Engineer: A tyrosine on one of the target's strands offers its backbone to a nanobody's CDR2. The target is a TusA family sulfurtransferase from Thermoprotei, and both chains are numbered sequentially.

Target: MKGHPNENLVISYKIDKVIDARGVMCPGPILMLTSTLTNMPQGSIIMVIARDPAFEEDLKSWSAYSGNEILDIKRSGEEIIAIIRKNR

Starting nanobody: QVQLVESGGGSVQAGGSLRLSCAASGTFSSIRVLGWFRQAPGKEREGVAALDRELSVAYYADSVKGRFTVSLDNAKNTVYLQMNSLKPEDTALYYCAATRRLPTSFLSPEEYAYWGQGTQVTVSA

A model of the two together, with the target as the first chain:
């Protein structure tokens, strides 16, 4: 037995890049995301932090047409945090 | 306040493994992000790995991806760094650090408010 206690925090995602878009109004966060993804390998996971209330709906529309996948969207206070995977 | 104490450092040969521990005490429930940093002699302190408790995400320096894993045991208020496939370049004093807020950059030392005193890791060829 390895002797480790249970109730460890389960890591859901290993993030490759973080985009801080908290001071940026839509469509700025989507533009930052698109530009950042251009320079990353397929399969990369990006976290975007935004405050603009329109970000979630813009992101969902962007995901649908771009083919990149939204892995998770969470809210923390006024912040919207999205985790995205670059698909092929 | 929060106090951080690292342990588990030591000497190993290249290819070996070590597991560092960082025991946290004080107001740990308010800590959001825990990170591991390292400083080799004559070099600046650099970020190694970080873990955001609220988002359940981890972020790694490119130099350690695939070899190091950060984890947290909430019952013991202890963060770990599992270091596998160690290289001589990993030789450094390893620090645990913590902050109460989401940093702009997970691996930037200036984003972290609380620091341990470090544990030495030495990897021989």
């Amino acid at each position: 037995m390895k002797g480790h206690p249970n109730e460890n925090l389960v890591i859901s995602y290993k993030i490759d890049k973080v985009i801080d878009a908290r001071g940026v109004m839509c469509p700025g966060p989507i533009l930052m995301l698109t530009s950042t993804l251009t320079n990353m390998p397929q399969g990369s996971i990006i976290m975007v932090i935004a405050r603009d209330p329109a970000f979630e709906e813009d992101l969902k529309s962007w995901s649908a047409y771009s083919g990149n996948e939204i892995l998770d969207i969470k809210r923390s206070g006024e912040e919207i945090i999205a985790i995205i995977r670059k698909n092929r | 306040q929060v106090q951080l104490v690292e342990s588990g450092g030591g000497s190993v040969q290249a290819g070996g493994s070590l597991r560092l521990s960082c025991a946290a005490s004080g107001t740990f429930s308010s800590i959001r992000v825990l990170g591991w940093f390292r400083q080799a002699p004559g070099k600046e302190r650099e970020g190694v790995a970080a873990l955001d408790r609220e988002l359940s995400v981890a972020y790694y320096a490119d130099s350690v991806k695939g070899r190091f894993t950060v984890s947290l045991d909430n019952a013991k208020n202890t963060v770990y760094l599992q270091m596998n496939s160690l290289k001589p370049e990993d030789t450094a004093l390893y620090y645990c650090a913590a902050t109460r807020r989401l940093p702009t950059s997970f691996l930037s030392p200036e984003e972290y408010a609380y620091w341990g005193q470090g544990t030495q890791v030495t990897v021989s060829a």

Analyst: That tyrosine is the target's Y13, and the binder's A58 hydrogen-bonds to it and to I15, backbone to backbone. Every structure and binding effect here is computed rather than measured.

Engineer: The starting nanobody is our template, the design to beat. Its A58 also rests against the target's I11. Would the A58V candidate be predicted to bind less well?

Analyst: No, about as well, so the template stays. Valine keeps the backbone bonds and adds contact with the target's K14, while the binder's T104 loses its hydrogen bond to D20. A small branched side chain seems to fit.

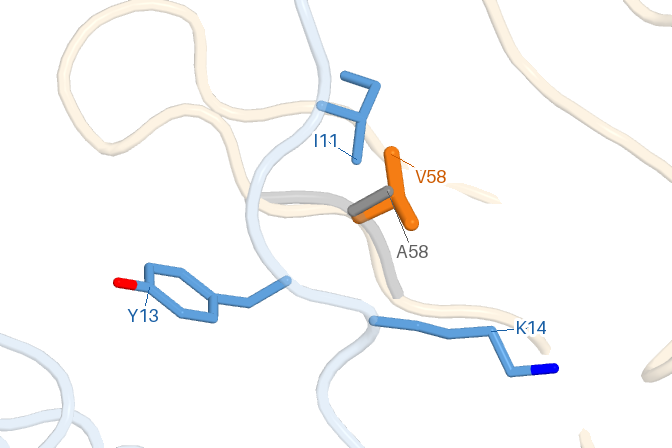
A58V beside target I11, Y13 and K14, with the old side chain gray, the new one orange and the target blue. Dashes in these pictures mark polar contacts in a single prediction; the description keeps to bonds found in a majority of the models.

Engineer: The binder's L51 touches target L9 and I11, P103 has no steady contact, and T104 bonds to D20. Does L51F+P103M+T104Q improve predicted binding, or is it a liability?

Analyst: It's a liability. The candidate has no reliable placement on the target, so contacts can't tell us which replacement is responsible.

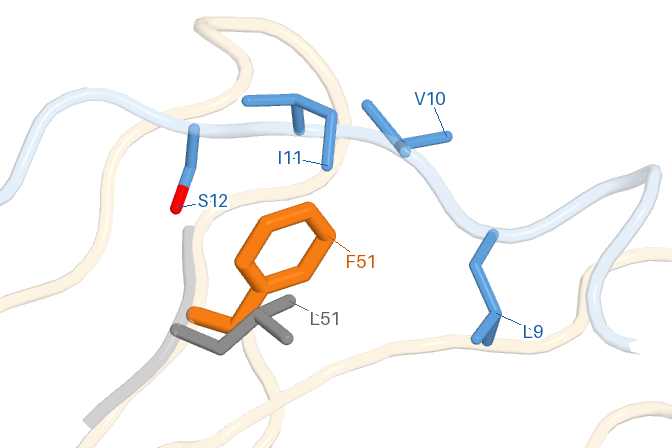
L51F with target L9, V10, I11 and S12.

Engineer: In the binder, V33 has no steady partner, D52 grazes target L9, and S56 pairs with the S12 backbone. Can I order V33T+D52Y+S56R without worrying about losing binding?

Analyst: Yes, predicted binding improves, and this becomes the template. Y52 lies against the target's M47 and I81, a hydrophobic surface that plausibly suits a ring better than a carboxylate. R56 touches I11 and adds hydrogen bonds to the E7 and Y13 backbones, while T33 stays uninvolved. The binder's R32 gains a salt bridge to E79, and its K65 loses one to D16. This candidate alone can't apportion the credit.

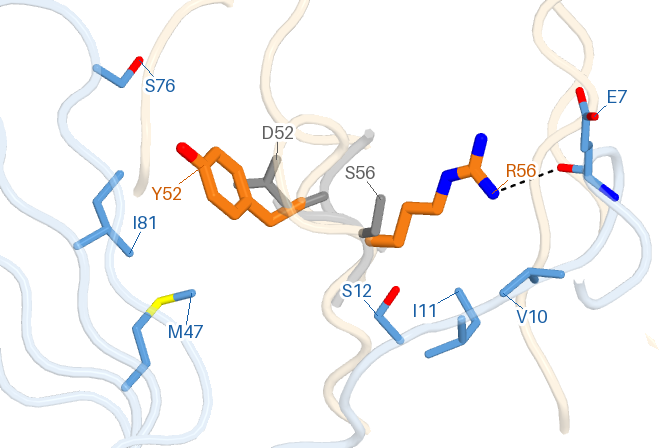
S56R and D52Y with target E7, I11, S12, M47 and I81.

Engineer: The binder's L55 contacts target K74, I81 and I83, and Y59 contacts I15 and D16. L102 sits on M47, I49 and I81, with a backbone bond to R22. Would L55N+Y59W+L102F be expected to bind less well?

Analyst: Yes, far less well, and its position on the target is uncertain. Asparagine may be too polar for the isoleucines, or the larger rings may crowd their sites.

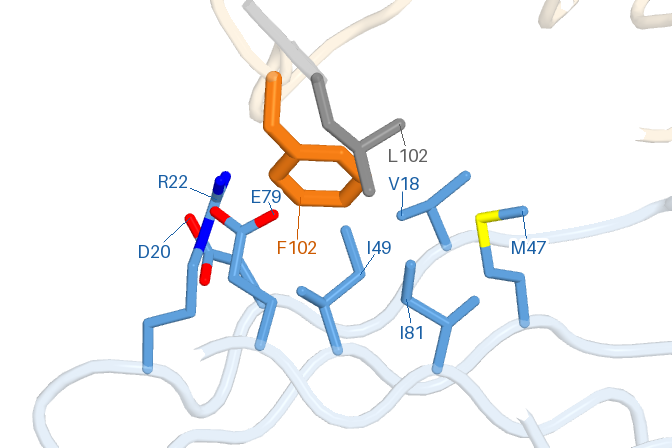
L102F, overlaid on the template's pose, with target R22, M47, I49 and I81.

Engineer: R56S+R100L+L102F changes that leucine too, along with the binder's R100, which lacks a steady contact, and R56, which reaches target E7, I11, S12 and Y13. Improvement or liability?

Analyst: A large predicted liability, without a dependable pose. Losing arginine's reach may contribute, but none of these replacements is isolated.

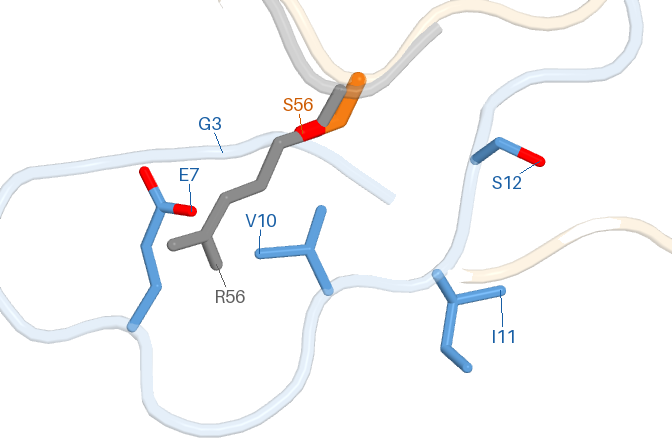
R56S with target E7, V10, I11 and S12.

Engineer: The binder's Y52 covers target M47 and I81. Can I order Y52M and expect to keep binding?

Analyst: No, predicted binding drops. Methionine touches both residues, but the binder's L55 loses I83 and R56 loses its E7 bond. The rigid ring may support the surrounding loop better than a flexible chain does.

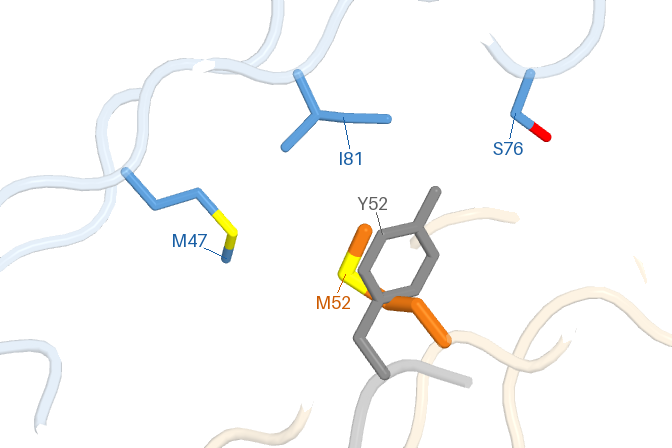
Y52M with target M47, S76 and I81.

Engineer: Would Y52I, at that same contact with M47 and I81, be predicted to bind less well than the template?

Analyst: Yes, less well. Isoleucine reaches only M47. The binder's K65 regains its salt bridge, but L55 loses I83, and R56 loses its bonds to E7 and Y13. Hydrophobicity alone seems insufficient here.

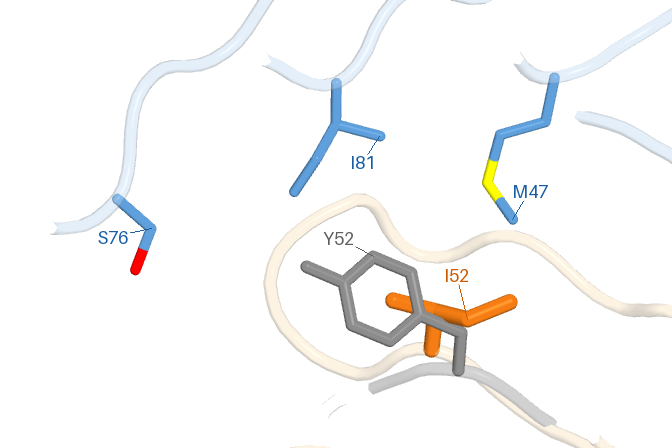
Y52I with target M47, S76 and I81.

Engineer: Y52D+R56S+L102F alters the binder's contacts with M47 and I81, the stretch from E7 to Y13, and the patch around I49. Does it help or hurt?

Analyst: It's predicted to hurt. D52 only brushes target L9, and S56 keeps just the S12 and Y13 backbone bonds. F102 holds the hydrophobic contacts but drops the R22 bond. The binder's R32 and E54 also lose their links to E79 and S76. Uncovering the surface under Y52 probably contributes.

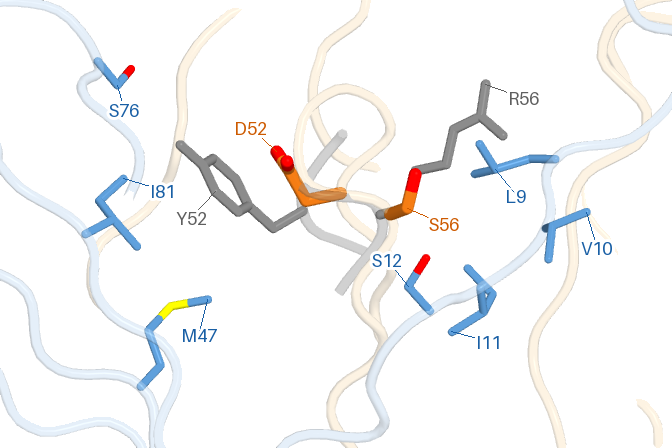
R56S and Y52D with target L9, I11, S12, M47 and I81.

Engineer: The binder's Y59 rests on target I15 and D16. Can I order Y59H without losing binding?

Analyst: Yes, binding is expected to hold steady, and we keep the template. Histidine retains I15 but not D16, and the binder's R56 lets go of E7. A smaller ring appears sufficient.

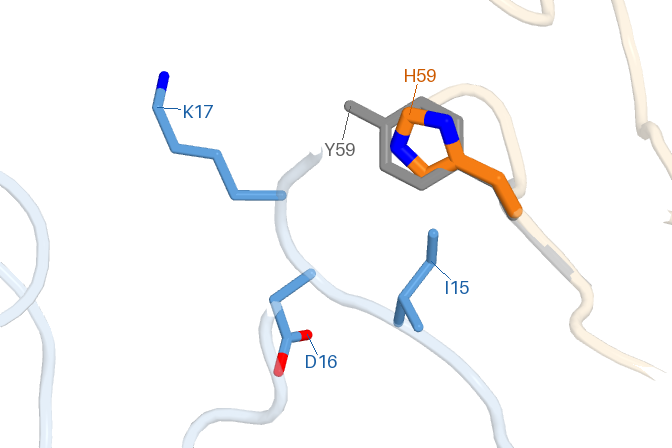
Y59H with target I15, D16 and K17.

Engineer: The binder's R56 and A58 both touch I11 and pair with the target's backbone, while L102 covers M47, I49 and I81. Would R56S+A58W+L102Y bind less well?

Analyst: Yes, far less well in the prediction, which finds no convincing pose. Tryptophan could crowd the paired backbones, though the other replacements may share the blame.

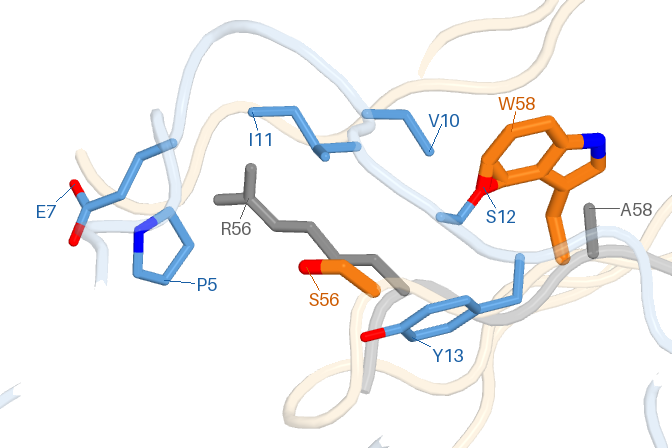
R56S and A58W with target E7, I11, S12 and Y13.

Engineer: The binder's R56 bonds to the target's E7, S12 and Y13 and leans on I11. Does R56K improve predicted binding, or is it a liability?

Analyst: Neither; it's neutral, and arginine stays. Lysine packs against I11 and S12 and preserves the S12 and Y13 backbone bonds. The E7 bond disappears, which suggests it is dispensable.

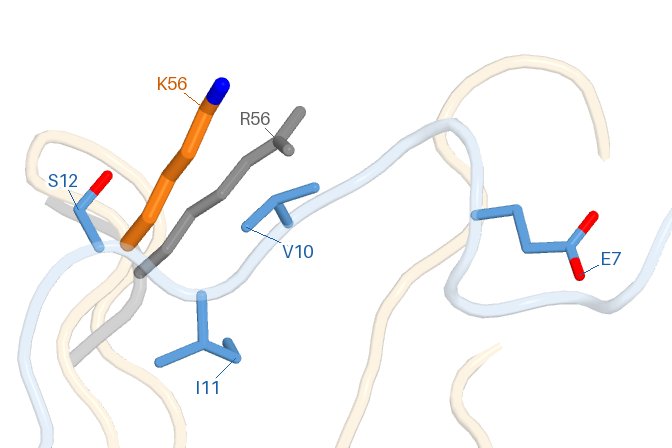
R56K with target E7, V10, I11 and S12.

Engineer: In CDR3, F106 contacts the target's M47. Can I order F106E without worrying about binding?

Analyst: No, the prediction is for weaker binding. Glutamate hardly reaches target V18 and no longer touches M47. The binder's Y52 loses I81, L55 loses I83, and T104 loses its D20 bond. A charge probably suits this nonpolar patch poorly.

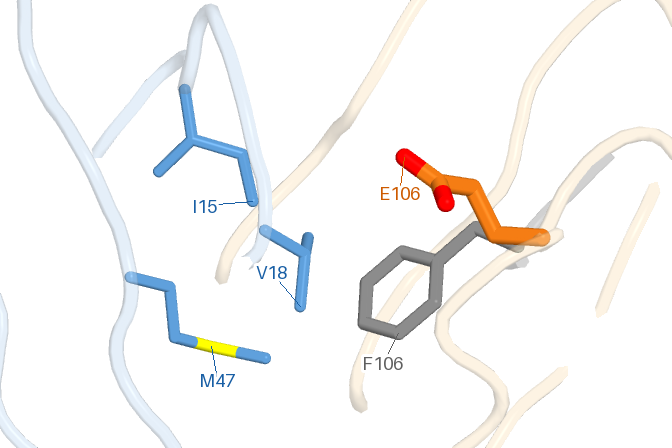
F106E with target I15, V18 and M47.

Engineer: The binder's V57 sits against target Y13 and I15, T104 bonds to D20, and F106 meets M47. Would V57D+T104S+F106I be expected to bind less well?

Analyst: Yes, by a wide margin, with no trustworthy pose. Burying aspartate against Y13 and I15 is a plausible cost, but it comes mixed with the CDR3 changes.

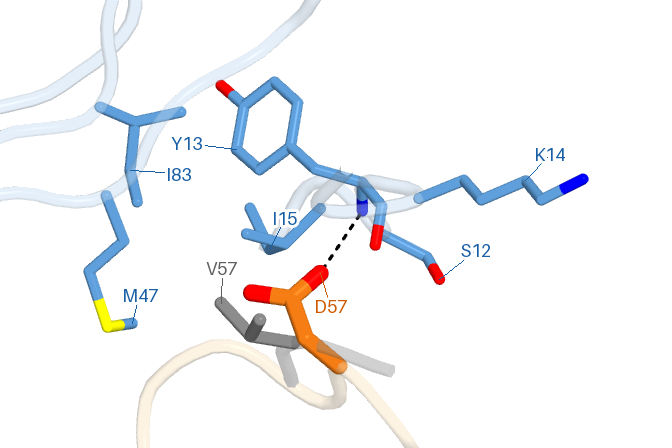
V57D with target Y13, I15, M47 and I83.

Engineer: The binder's R32 bridges to target E79, Y52 covers M47 and I81, and A58 pairs with Y13 and I15. Is R32N+Y52D+A58V an improvement or a liability?

Analyst: A predicted liability, and the pose shifts. Neither N32 nor D52 holds a steady contact, while V58 keeps the pairing and adds K14. Since A58V alone is neutral in the starting design, the lost salt bridge and ring are likelier causes.

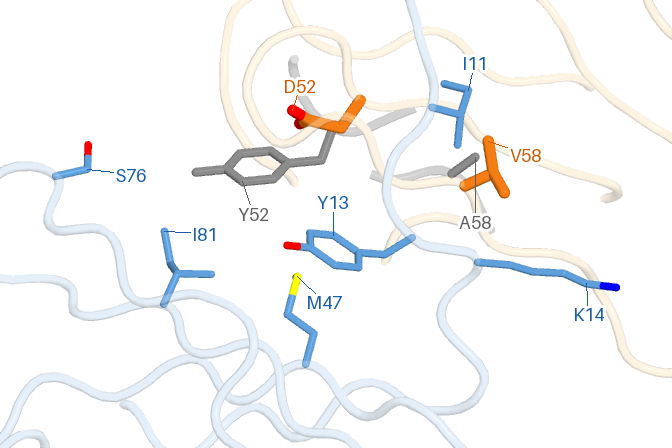
A58V and Y52D with target I11, Y13, K14, M47 and I81.

Engineer: The binder's T104 both touches and hydrogen-bonds to target D20. Can I order T104P and expect to keep binding?

Analyst: Yes, modelled binding improves, making this the new template. Proline stays against D20 without the hydrogen bond. The binder's F106 gains I15, and R56 trades its E7 bond for another to S12. Proline restricts the backbone, so it may hold CDR3 in a favorable shape.

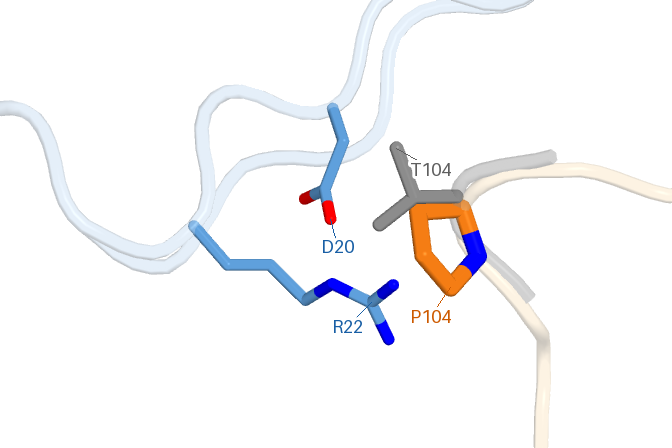
T104P with target D20 and R22.

Engineer: The binder's A58 still touches I11 and pairs with Y13 and I15. Would A58R be predicted to bind less well?

Analyst: Yes, far less well. Arginine keeps that pairing and bonds to the target's S12, but leaves I11. The binder's R56 loses both its S12 bonds, and framework L72 loses its backbone bond to L9. A long, charged side chain here seems to displace neighboring contacts.

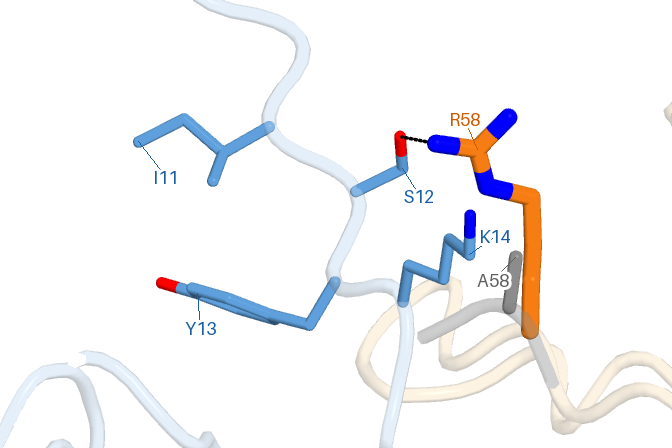
A58R with target I11, S12, Y13 and K14.

Engineer: The binder's E54 touches target K74 and bonds to S76, R56 spans V10 to Y13, and A58 rests on I11. Does E54D+R56S+A58I help or hurt?

Analyst: It hurts greatly in the prediction. The shorter D54 keeps K74 but misses S76. S56 loses the S12 bonds, both S56 and I58 contact S12 instead of I11, and the binder's L72 parts from L9. This resembles the disruption with A58R, so bulk at 58 may contribute.

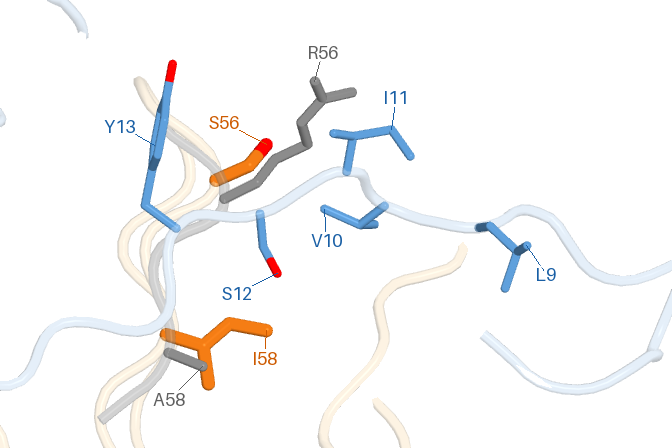
R56S and A58I with target L9, V10, I11, S12 and Y13.

Engineer: The binder's R56, V57 and Y59 run along the target from V10 to D16. Can I order R56G+V57K+Y59P without losing binding?

Analyst: No, predicted binding falls sharply, and no pose is credible. Glycine and proline both tend to disfavor strands, and lysine brings charge to a hydrophobic contact, so any of them could matter.

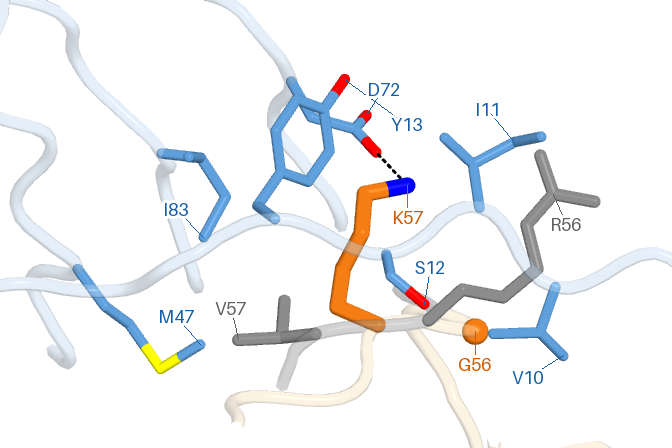
V57K and R56G with target I11, S12, Y13, M47 and I83.

Engineer: Which design comes out best?

Analyst: The one carrying V33T+D52Y+S56R+T104P, which has a confidently modelled interface and is predicted to bind far better than the start.

Final nanobody: QVQLVESGGGSVQAGGSLRLSCAASGTFSSIRTLGWFRQAPGKEREGVAALYRELRVAYYADSVKGRFTVSLDNAKNTVYLQMNSLKPEDTALYYCAATRRLPPSFLSPEEYAYWGQGTQVTVSA

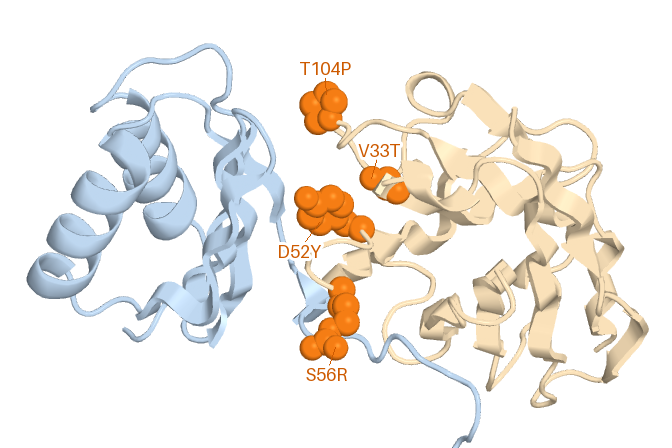
The final complex, with the target pale blue, the binder pale orange and the changed side chains as orange spheres.

Engineer: What does this target want from a binder?

Analyst: The predictions favor backbone pairing between CDR2 and the target's S12, Y13 and I15. Along that binder stretch, they favor arginine or lysine at 56, alanine or valine at 58, and tyrosine or histidine at 59, with V57 against Y13 and I15.

They also favor hydrophobic cover for the target's M47, I49, I81 and I83, supplied by the binder's Y52, L55, L102 and F106. Tyrosine beats methionine and isoleucine at 52, and proline beats threonine at 104. The binder's R32 and E54 add polar links to E79 and S76, though their separate value is untested.

The predictions argue against a long or bulky side chain at 58, a carboxylate on the hydrophobic patch, and replacements likely to disturb the backbone pairing.